A phenylalanine on a helix of the target, a YqaJ viral recombinase domain-containing protein from 16SrI, lay at the centre of the site covered by a nanobody binder. All structures and binding effects described here were predicted by computation, and none was measured.

Target sequence: MFSASLDGYNEKTNTLLEIKCPYVDENNNISSTWNGFFSHQEVPLNYGAQVQCQLYCSQAQFAYFLVYFRDTNYHLVRIYQDNNFINQMITDSKKYLELLHNAKQKLF

Starting nanobody: QVQLVESGGALVQPGGSLRLSCAASGFTDPPTWARWYRQAPGKEREWVAGMSVASGIKSYEDSVKGRFTISRDDARNTVYLQMNSLKPEDTAVYYCNVESLRNYWGQGTQVTVSS

Here is the predicted structure of the unmutated complex.
Amino acid sequence: MFSASLDGYNEKTNTLLEIKCPYVDENNNISSTWNGFFSHQEVPLNYGAQVQCQLYCSQAQFAYFLVYFRDTNYHLVRIYQDNNFINQMITDSKKYLELLHNAKQKLF
Amino acid sequence: QVQLVESGGALVQPGGSLRLSCAASGFTDPPTWARWYRQAPGKEREWVAGMSVASGIKSYEDSVKGRFTISRDDARNTVYLQMNSLKPEDTAVYYCNVESLRNYWGQGTQVTVSS
């Protein structure tokens, strides 16, 4: 389970807001985990997974993913629920719980 | 309407340097992203470097980090790629990409690193 950073839920629009303020070094360089965001506005995998969990649990229509870089400059991306990712997450969770159950029985 | 023109591609020896330019014109909406891609023969186009236009924050593909620098001259609406310590594997056609409401691409400029 990924930990959630919930920055807001708007009941009127049924939408989520997620805000990130990534560290930027003194030379205006950012971690390579953001390469996909700079190449084609892909949300980093770990944050994307967090938002998918939030969307699934809240049943919001989508999330605004807002990235602040140092000051007032920002980029906004909309993240919609990814049914393939969610279904895989559910499947993996069930498989993992089954493996834990089997392992506990074998330890006795 | 929107036009991106790359220049500066050349034949250069390993360890050499080149500076690519991408002159942009015809934008009706402000650019948000400036990027460089490259495509070697027989390979898929790959992202090399990107820059948030508003913030100036930059990101690089791991293989070029520390050797390449993306920059932008706001007054001339021109994006640059400074390439240092060039290697034969940097040989490719380099493409400028600028995003506003849509993605725009230049025609490409050939960089060849060979002895």

Numbering is sequential along each chain and follows no antibody scheme. That phenylalanine, Phe38, initially touched the binder's Trp33 in CDR1, Trp47 in the framework, and Ile57 and Ser59 in CDR2. Each design was compared with the parent sequence, the best found up to then.

## Design 1: positions 33, 35 and 59

With leucine in place of both Trp33 and Arg35, and valine in place of Ser59, the design ranked far worse. No reliable pose emerged. The replacements removed a ring lying against target Phe37, Phe38, Gln41 and His75 along with two hydrogen-bonding side chains, so none could be blamed alone.

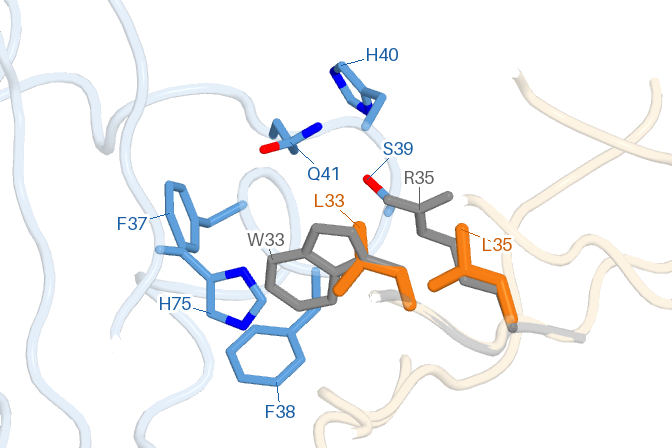
Leucine in place of Trp33 and Arg35, overlaid on the parent pose, with old side chains gray, new ones orange and target residues including Phe37 and Phe38 blue. The close-ups each come from a single predicted structure, whose polar contacts are dashed; the discussion ignores those that don't recur across predictions.

## Design 2: positions 52 and 59

Isoleucine in place of Ser52 and tyrosine in place of Ser59 greatly reduced predicted binding. These CDR2 serines had hydrogen-bonded to target His75 and Asn35, respectively. Crowding by larger side chains was plausible, but there was no dependable pose to confirm it.

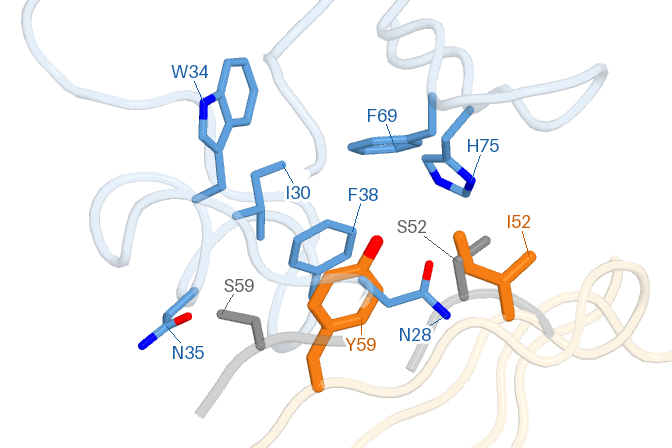
Isoleucine in place of Ser52 and tyrosine in place of Ser59, with target Asn35, Phe38 and His75.

## Design 3: positions 29, 54 and 55

Tyrosine in place of Asp29, arginine in place of Ala54 and threonine in place of Ser55 left predicted binding essentially unchanged, and were not kept. In CDR2, Arg54 gained hydrogen bonds to target Asn73 and the Tyr74 backbone without evident benefit, while Thr55 touched Asn73 as serine had. Position 29 in CDR1 made no lasting contact either way.

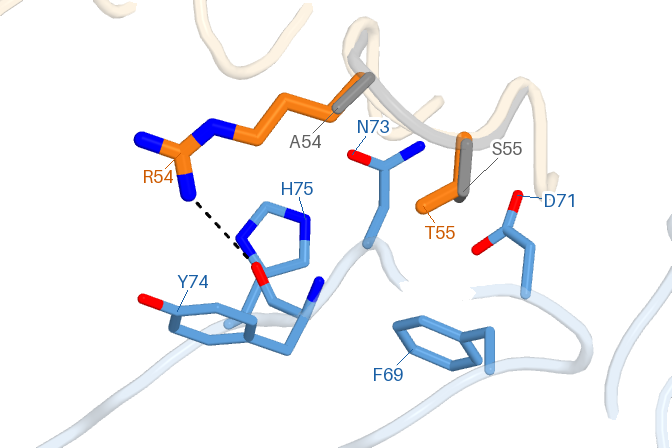
Arginine in place of Ala54 and threonine in place of Ser55, with target Asn73 and Tyr74.

## Design 4: position 35

Phenylalanine in place of Arg35 ranked far worse. The CDR1 arginine had hydrogen-bonded to the backbone of target Phe38 and Ser39. A phenyl ring cannot donate such bonds, which may explain why no convincing complex was found.

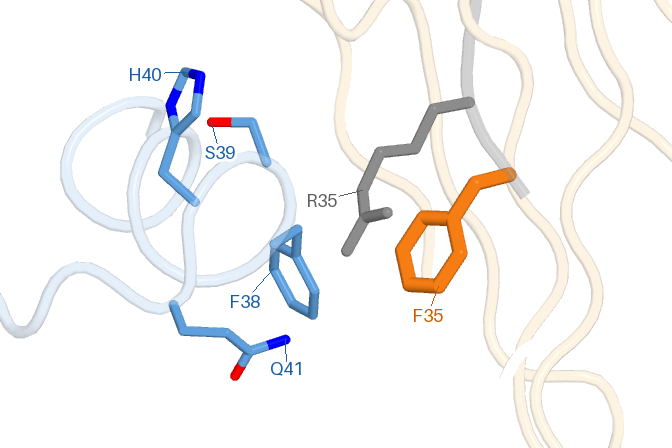
Phenylalanine in place of Arg35, with target Phe38 and Ser39.

## Design 5: positions 35, 57 and 59

Predicted binding was sharply reduced by phenylalanine in place of Arg35, lysine in place of Ile57 and leucine in place of Ser59. The pose was uncertain. Phe35 had already been damaging alone, and the lysine put a charge where isoleucine had met the hydrophobic target residues Val24, Ile30, Phe38 and Phe69.

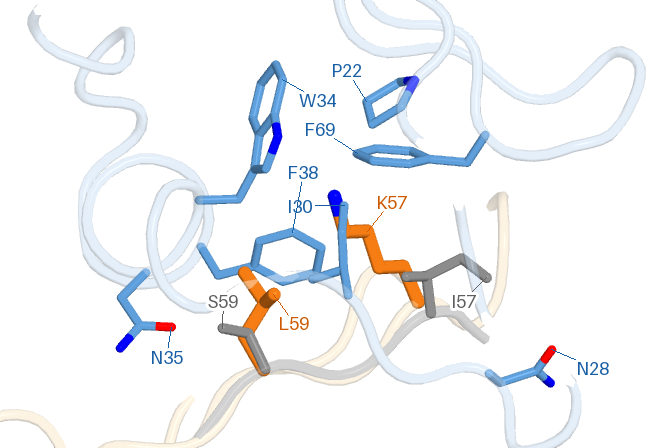
Lysine in place of Ile57 and leucine in place of Ser59, overlaid on the parent pose, with target Ile30, Phe38 and Phe69.

## Design 6: position 35

With aspartate in place of Arg35, the design ranked far worse. It could not be placed reliably on the target. Short and negatively charged, aspartate was probably a poor partner for the backbone carbonyls that arginine had reached.

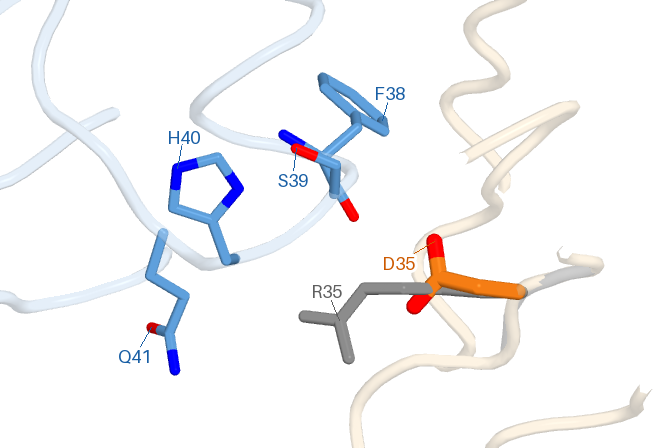
Aspartate in place of Arg35, overlaid on the parent pose, with target Phe38 and Ser39.

## Design 7: positions 56, 57 and 58

Threonine in place of both Gly56 and Lys58, with leucine in place of Ile57, reduced predicted binding. This CDR2 stretch had paired with the backbone of target Asn28 and Ile30 through the Lys58 main chain. The replacements may have disturbed that geometry, although no trustworthy pose was available to check.

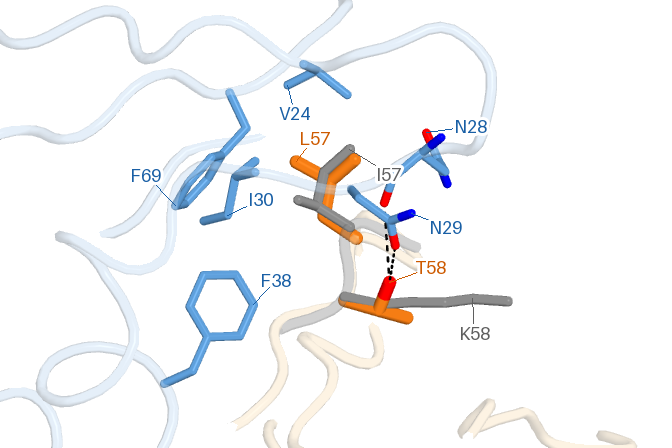
Leucine in place of Ile57 and threonine in place of Lys58, with target Asn28 and Ile30.

## Design 8: positions 55 and 57

Asparagine in place of Ser55 and valine in place of Ile57 ranked better, and both entered the parent sequence. Position 55 shifted its contact from target Asn73 to Phe69. The smaller valine gave up target Asn28 but kept Val24, Ile30, Phe38 and Phe69. Either replacement could have improved the fit around this hydrophobic patch.

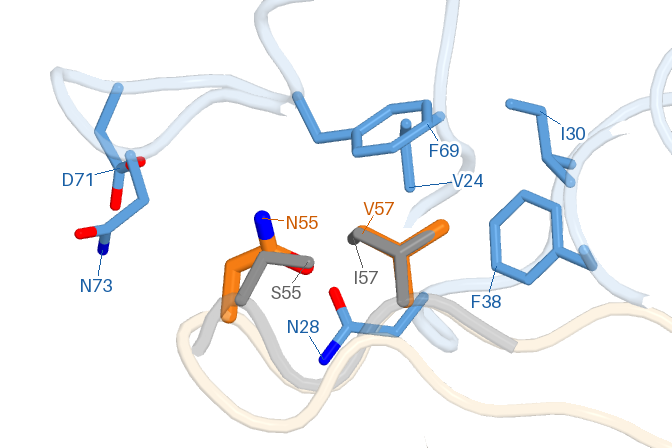
Asparagine in place of Ser55 and valine in place of Ile57, with target Val24, Ile30, Phe38 and Phe69.

## Design 9: position 50

Tryptophan in place of Gly50 greatly reduced predicted binding. The CDR2 glycine had only grazed target Phe38, and the variant had no credible pose. There was probably too little room for an indole ring.

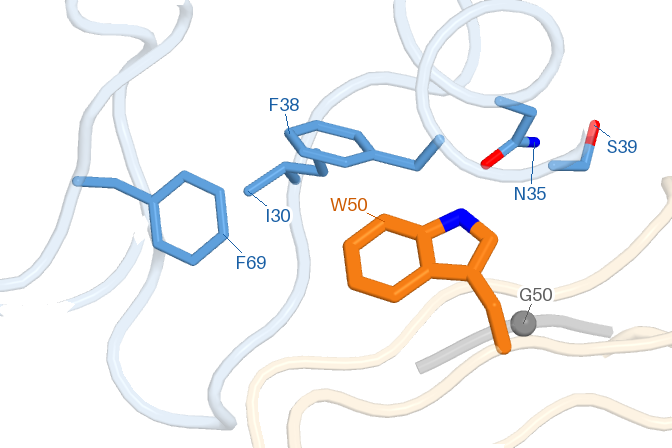
Tryptophan in place of Gly50, with target Asn35 and Phe38.

## Design 10: position 58

The design with isoleucine in place of Lys58 ranked far worse. Its pose was unresolved. Lysine had bonded to target Asn28 and Ile30 through its backbone, so those contacts did not explain why the side chain mattered.

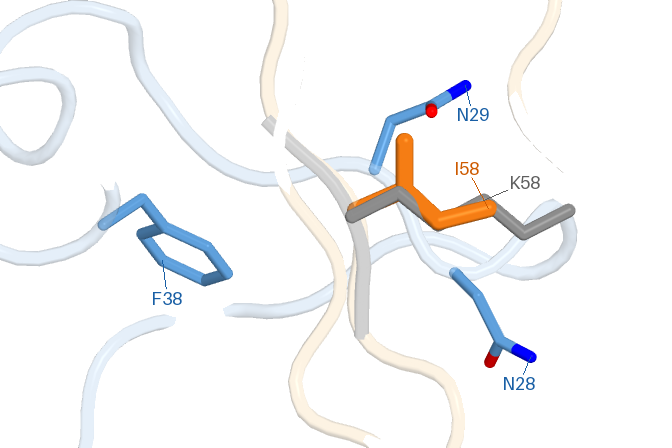
Isoleucine in place of Lys58, with target Asn28 and Asn29.

## Design 11: positions 55, 58 and 99

Glutamine in place of Asn55, serine in place of Lys58 and isoleucine in place of Glu99 ranked worse. Gln55 stayed against target Phe69 and added a hydrogen bond to His75, while Ser58 preserved the backbone pairing. In CDR3, Ile99 lost glutamate's bond to target Gln41. That loss or the missing lysine side chain may have outweighed the new bond.

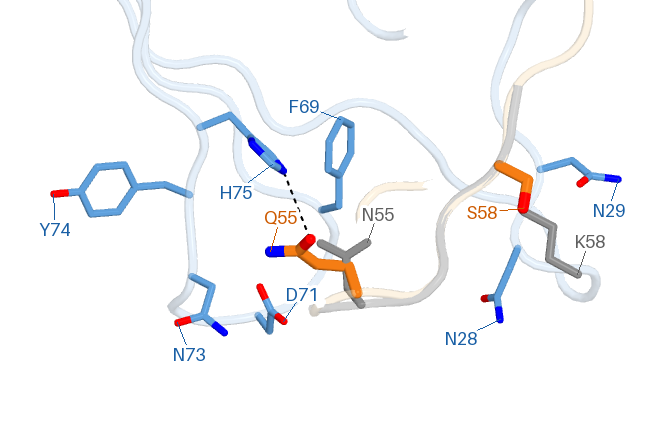
Glutamine in place of Asn55 and serine in place of Lys58, with target Asn28, Phe69 and His75.

## Design 12: position 59

Predicted binding improved with alanine in place of Ser59, which was carried forward. Alanine gave up the hydrogen bond to target Asn35 but still rested against Phe38. A small nonpolar group apparently suited the space beside that ring better than a hydroxyl.

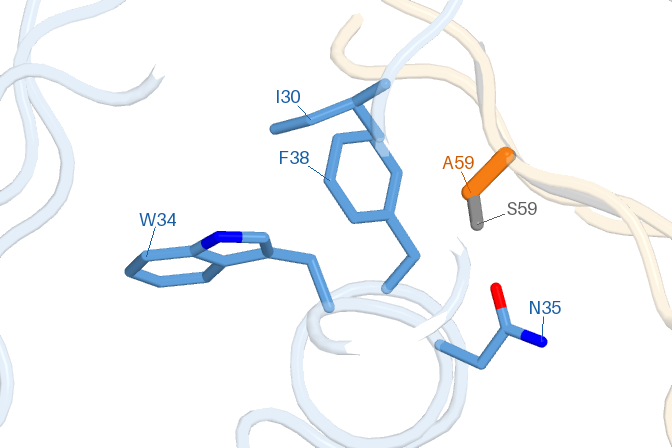
Alanine in place of Ser59, with target Asn35 and Phe38.

## Design 13: position 102

Glycine in place of Arg102 ranked about the same, so the parent sequence stood. Neither residue at this CDR3 position made persistent contact with the target.

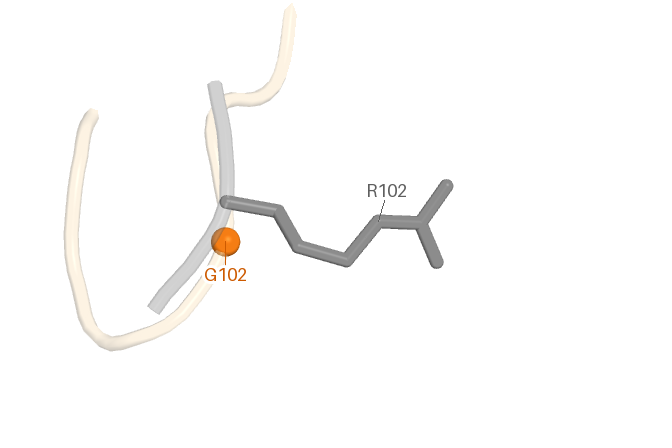
Glycine in place of Arg102, with no target residue near enough to draw.

## Design 14: position 35

With isoleucine in place of Arg35, predicted binding was greatly reduced. No clear pose was obtained. Arginine had both touched target Phe38 and Ser39 and bonded to their backbone, and a shorter hydrocarbon presumably could not fill that role.

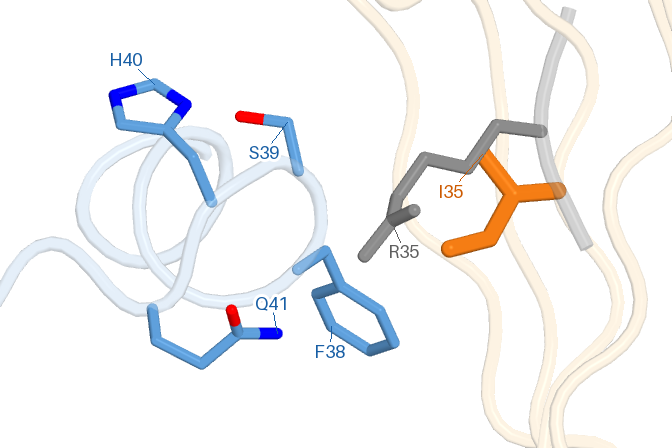
Isoleucine in place of Arg35, with target Phe38 and Ser39.

## Design 15: positions 35 and 50

Serine in place of both Arg35 and Gly50 ranked worse. Ser50 settled against target Phe38, but Ser35 made no stable contact. Binder Trp33 traded target Phe37 and Gln41 for Phe69, and binder Tyr37 lost its bond to target Ser39. New bonds from binder Asn55 to target Asn28 and Phe69 apparently did not offset the contacts lost along the helix.

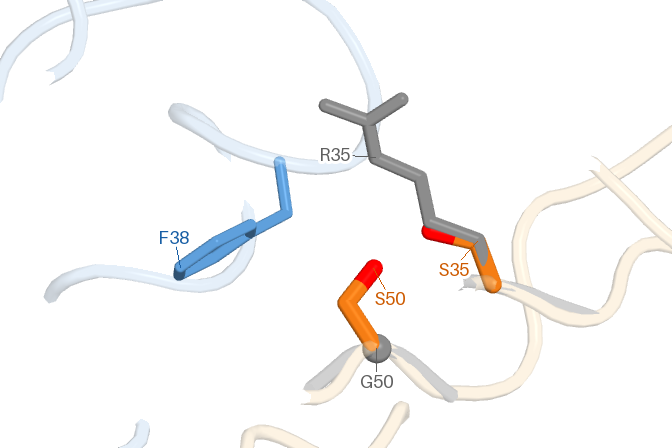
Serine in place of Arg35 and Gly50, with target Phe38 and the parent binder overlaid on the new pose.

## Design 16: position 55

Predicted binding was about unchanged with threonine in place of Asn55, and asparagine stayed. Threonine kept the contact with target Phe69 and added Asn73, suggesting that either small polar residue could serve here.

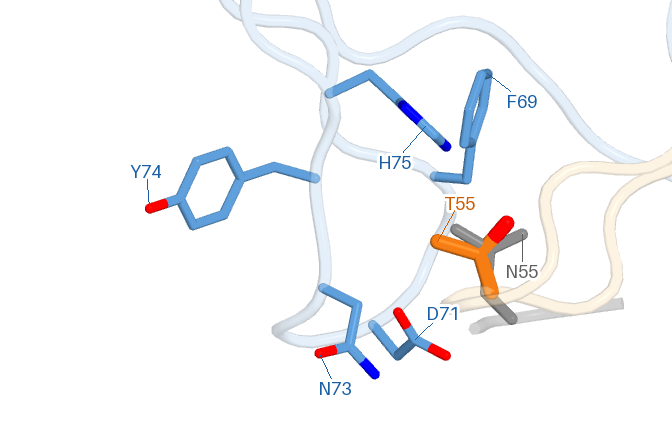
Threonine in place of Asn55, with target Phe69 and Asn73.

## Design 17: positions 52, 54 and 101

Leucine in place of Ser52, tyrosine in place of Ala54 and arginine in place of Leu101 improved predicted binding, and all joined the parent sequence. Leu52 left target His75 for the rings of Phe38 and Phe69, natural partners for a nonpolar side chain. Tyr54 took over the hydrogen bond to His75 and lay against target Asp71 and Asn73. Position 101 in CDR3 still had no consistent contact.

Nearby, binder Asn55 exchanged its packing against target Phe69 for hydrogen bonds to that residue's backbone and to Asp71. Binder Val57 lost Phe69, and Glu99 lost its bond to target Gln41. The gain probably came from CDR2, although no replacement was tested alone.

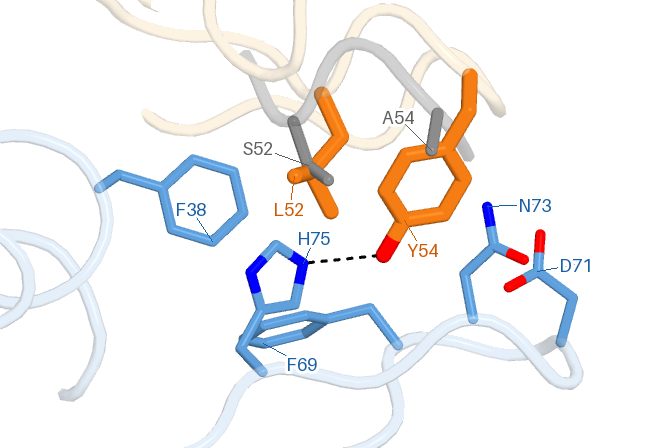
Leucine in place of Ser52 and tyrosine in place of Ala54, with target Phe38, Phe69, Asp71 and His75.

## Design 18: positions 35 and 56

With asparagine in place of both Arg35 and Gly56, the design ranked worse. Position 35 lost its bonds to the target backbone and merely brushed Phe38, suggesting that asparagine was too short. Asn56, like glycine, hardly met target Asn28. Binder Val57 also lost Phe38, although Glu99 regained its bond to target Gln41.

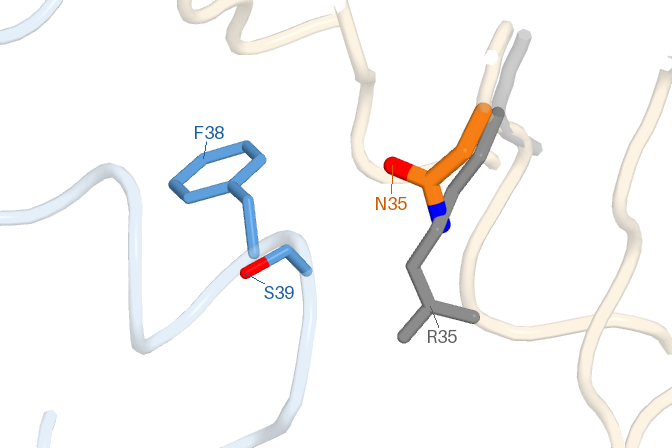
Asparagine in place of Arg35, with target Phe38 and Ser39.

## The resulting nanobody

Design 17 was the best overall and ranked far better than the start, with moderate confidence in its predicted interface. It carried the new residues Leu52, Tyr54, Asn55, Val57, Ala59 and Arg101.

Final sequence: QVQLVESGGALVQPGGSLRLSCAASGFTDPPTWARWYRQAPGKEREWVAGMLVYNGVKAYEDSVKGRFTISRDDARNTVYLQMNSLKPEDTAVYYCNVESRRNYWGQGTQVTVSS

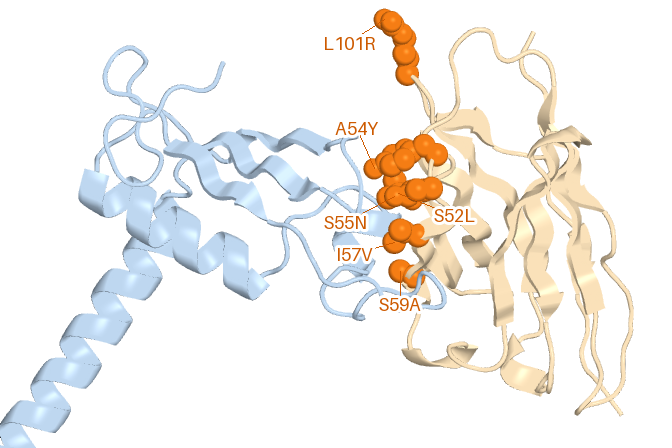
The whole final complex, with the target pale blue, the binder pale orange and side chains that differ from the start as orange spheres.

## What the predictions favored

The predictions favored surrounding target Phe38 with hydrophobic binder side chains: aromatic Trp33 and Trp47, aliphatic Leu52 and Val57, and a small Ala59. Around these, they favored hydrogen bonds to the target backbone, from the long Arg35 to Phe38 and Ser39, from Tyr37 to Ser39, and from Lys58 to Asn27, Asn28 and Ile30. The target stretch from Phe69 to His75 was served by tyrosine at binder position 54 and a small polar residue at 55. The framework contacts of Tyr37, Trp47 and Tyr60 were never tested by replacement.

Above all, the predictions argued against replacing Arg35, since every design without it ranked worse. They also disfavored tryptophan at 50 and isoleucine at 58. Larger residues at 59 fared poorly too, but were only tried alongside other replacements.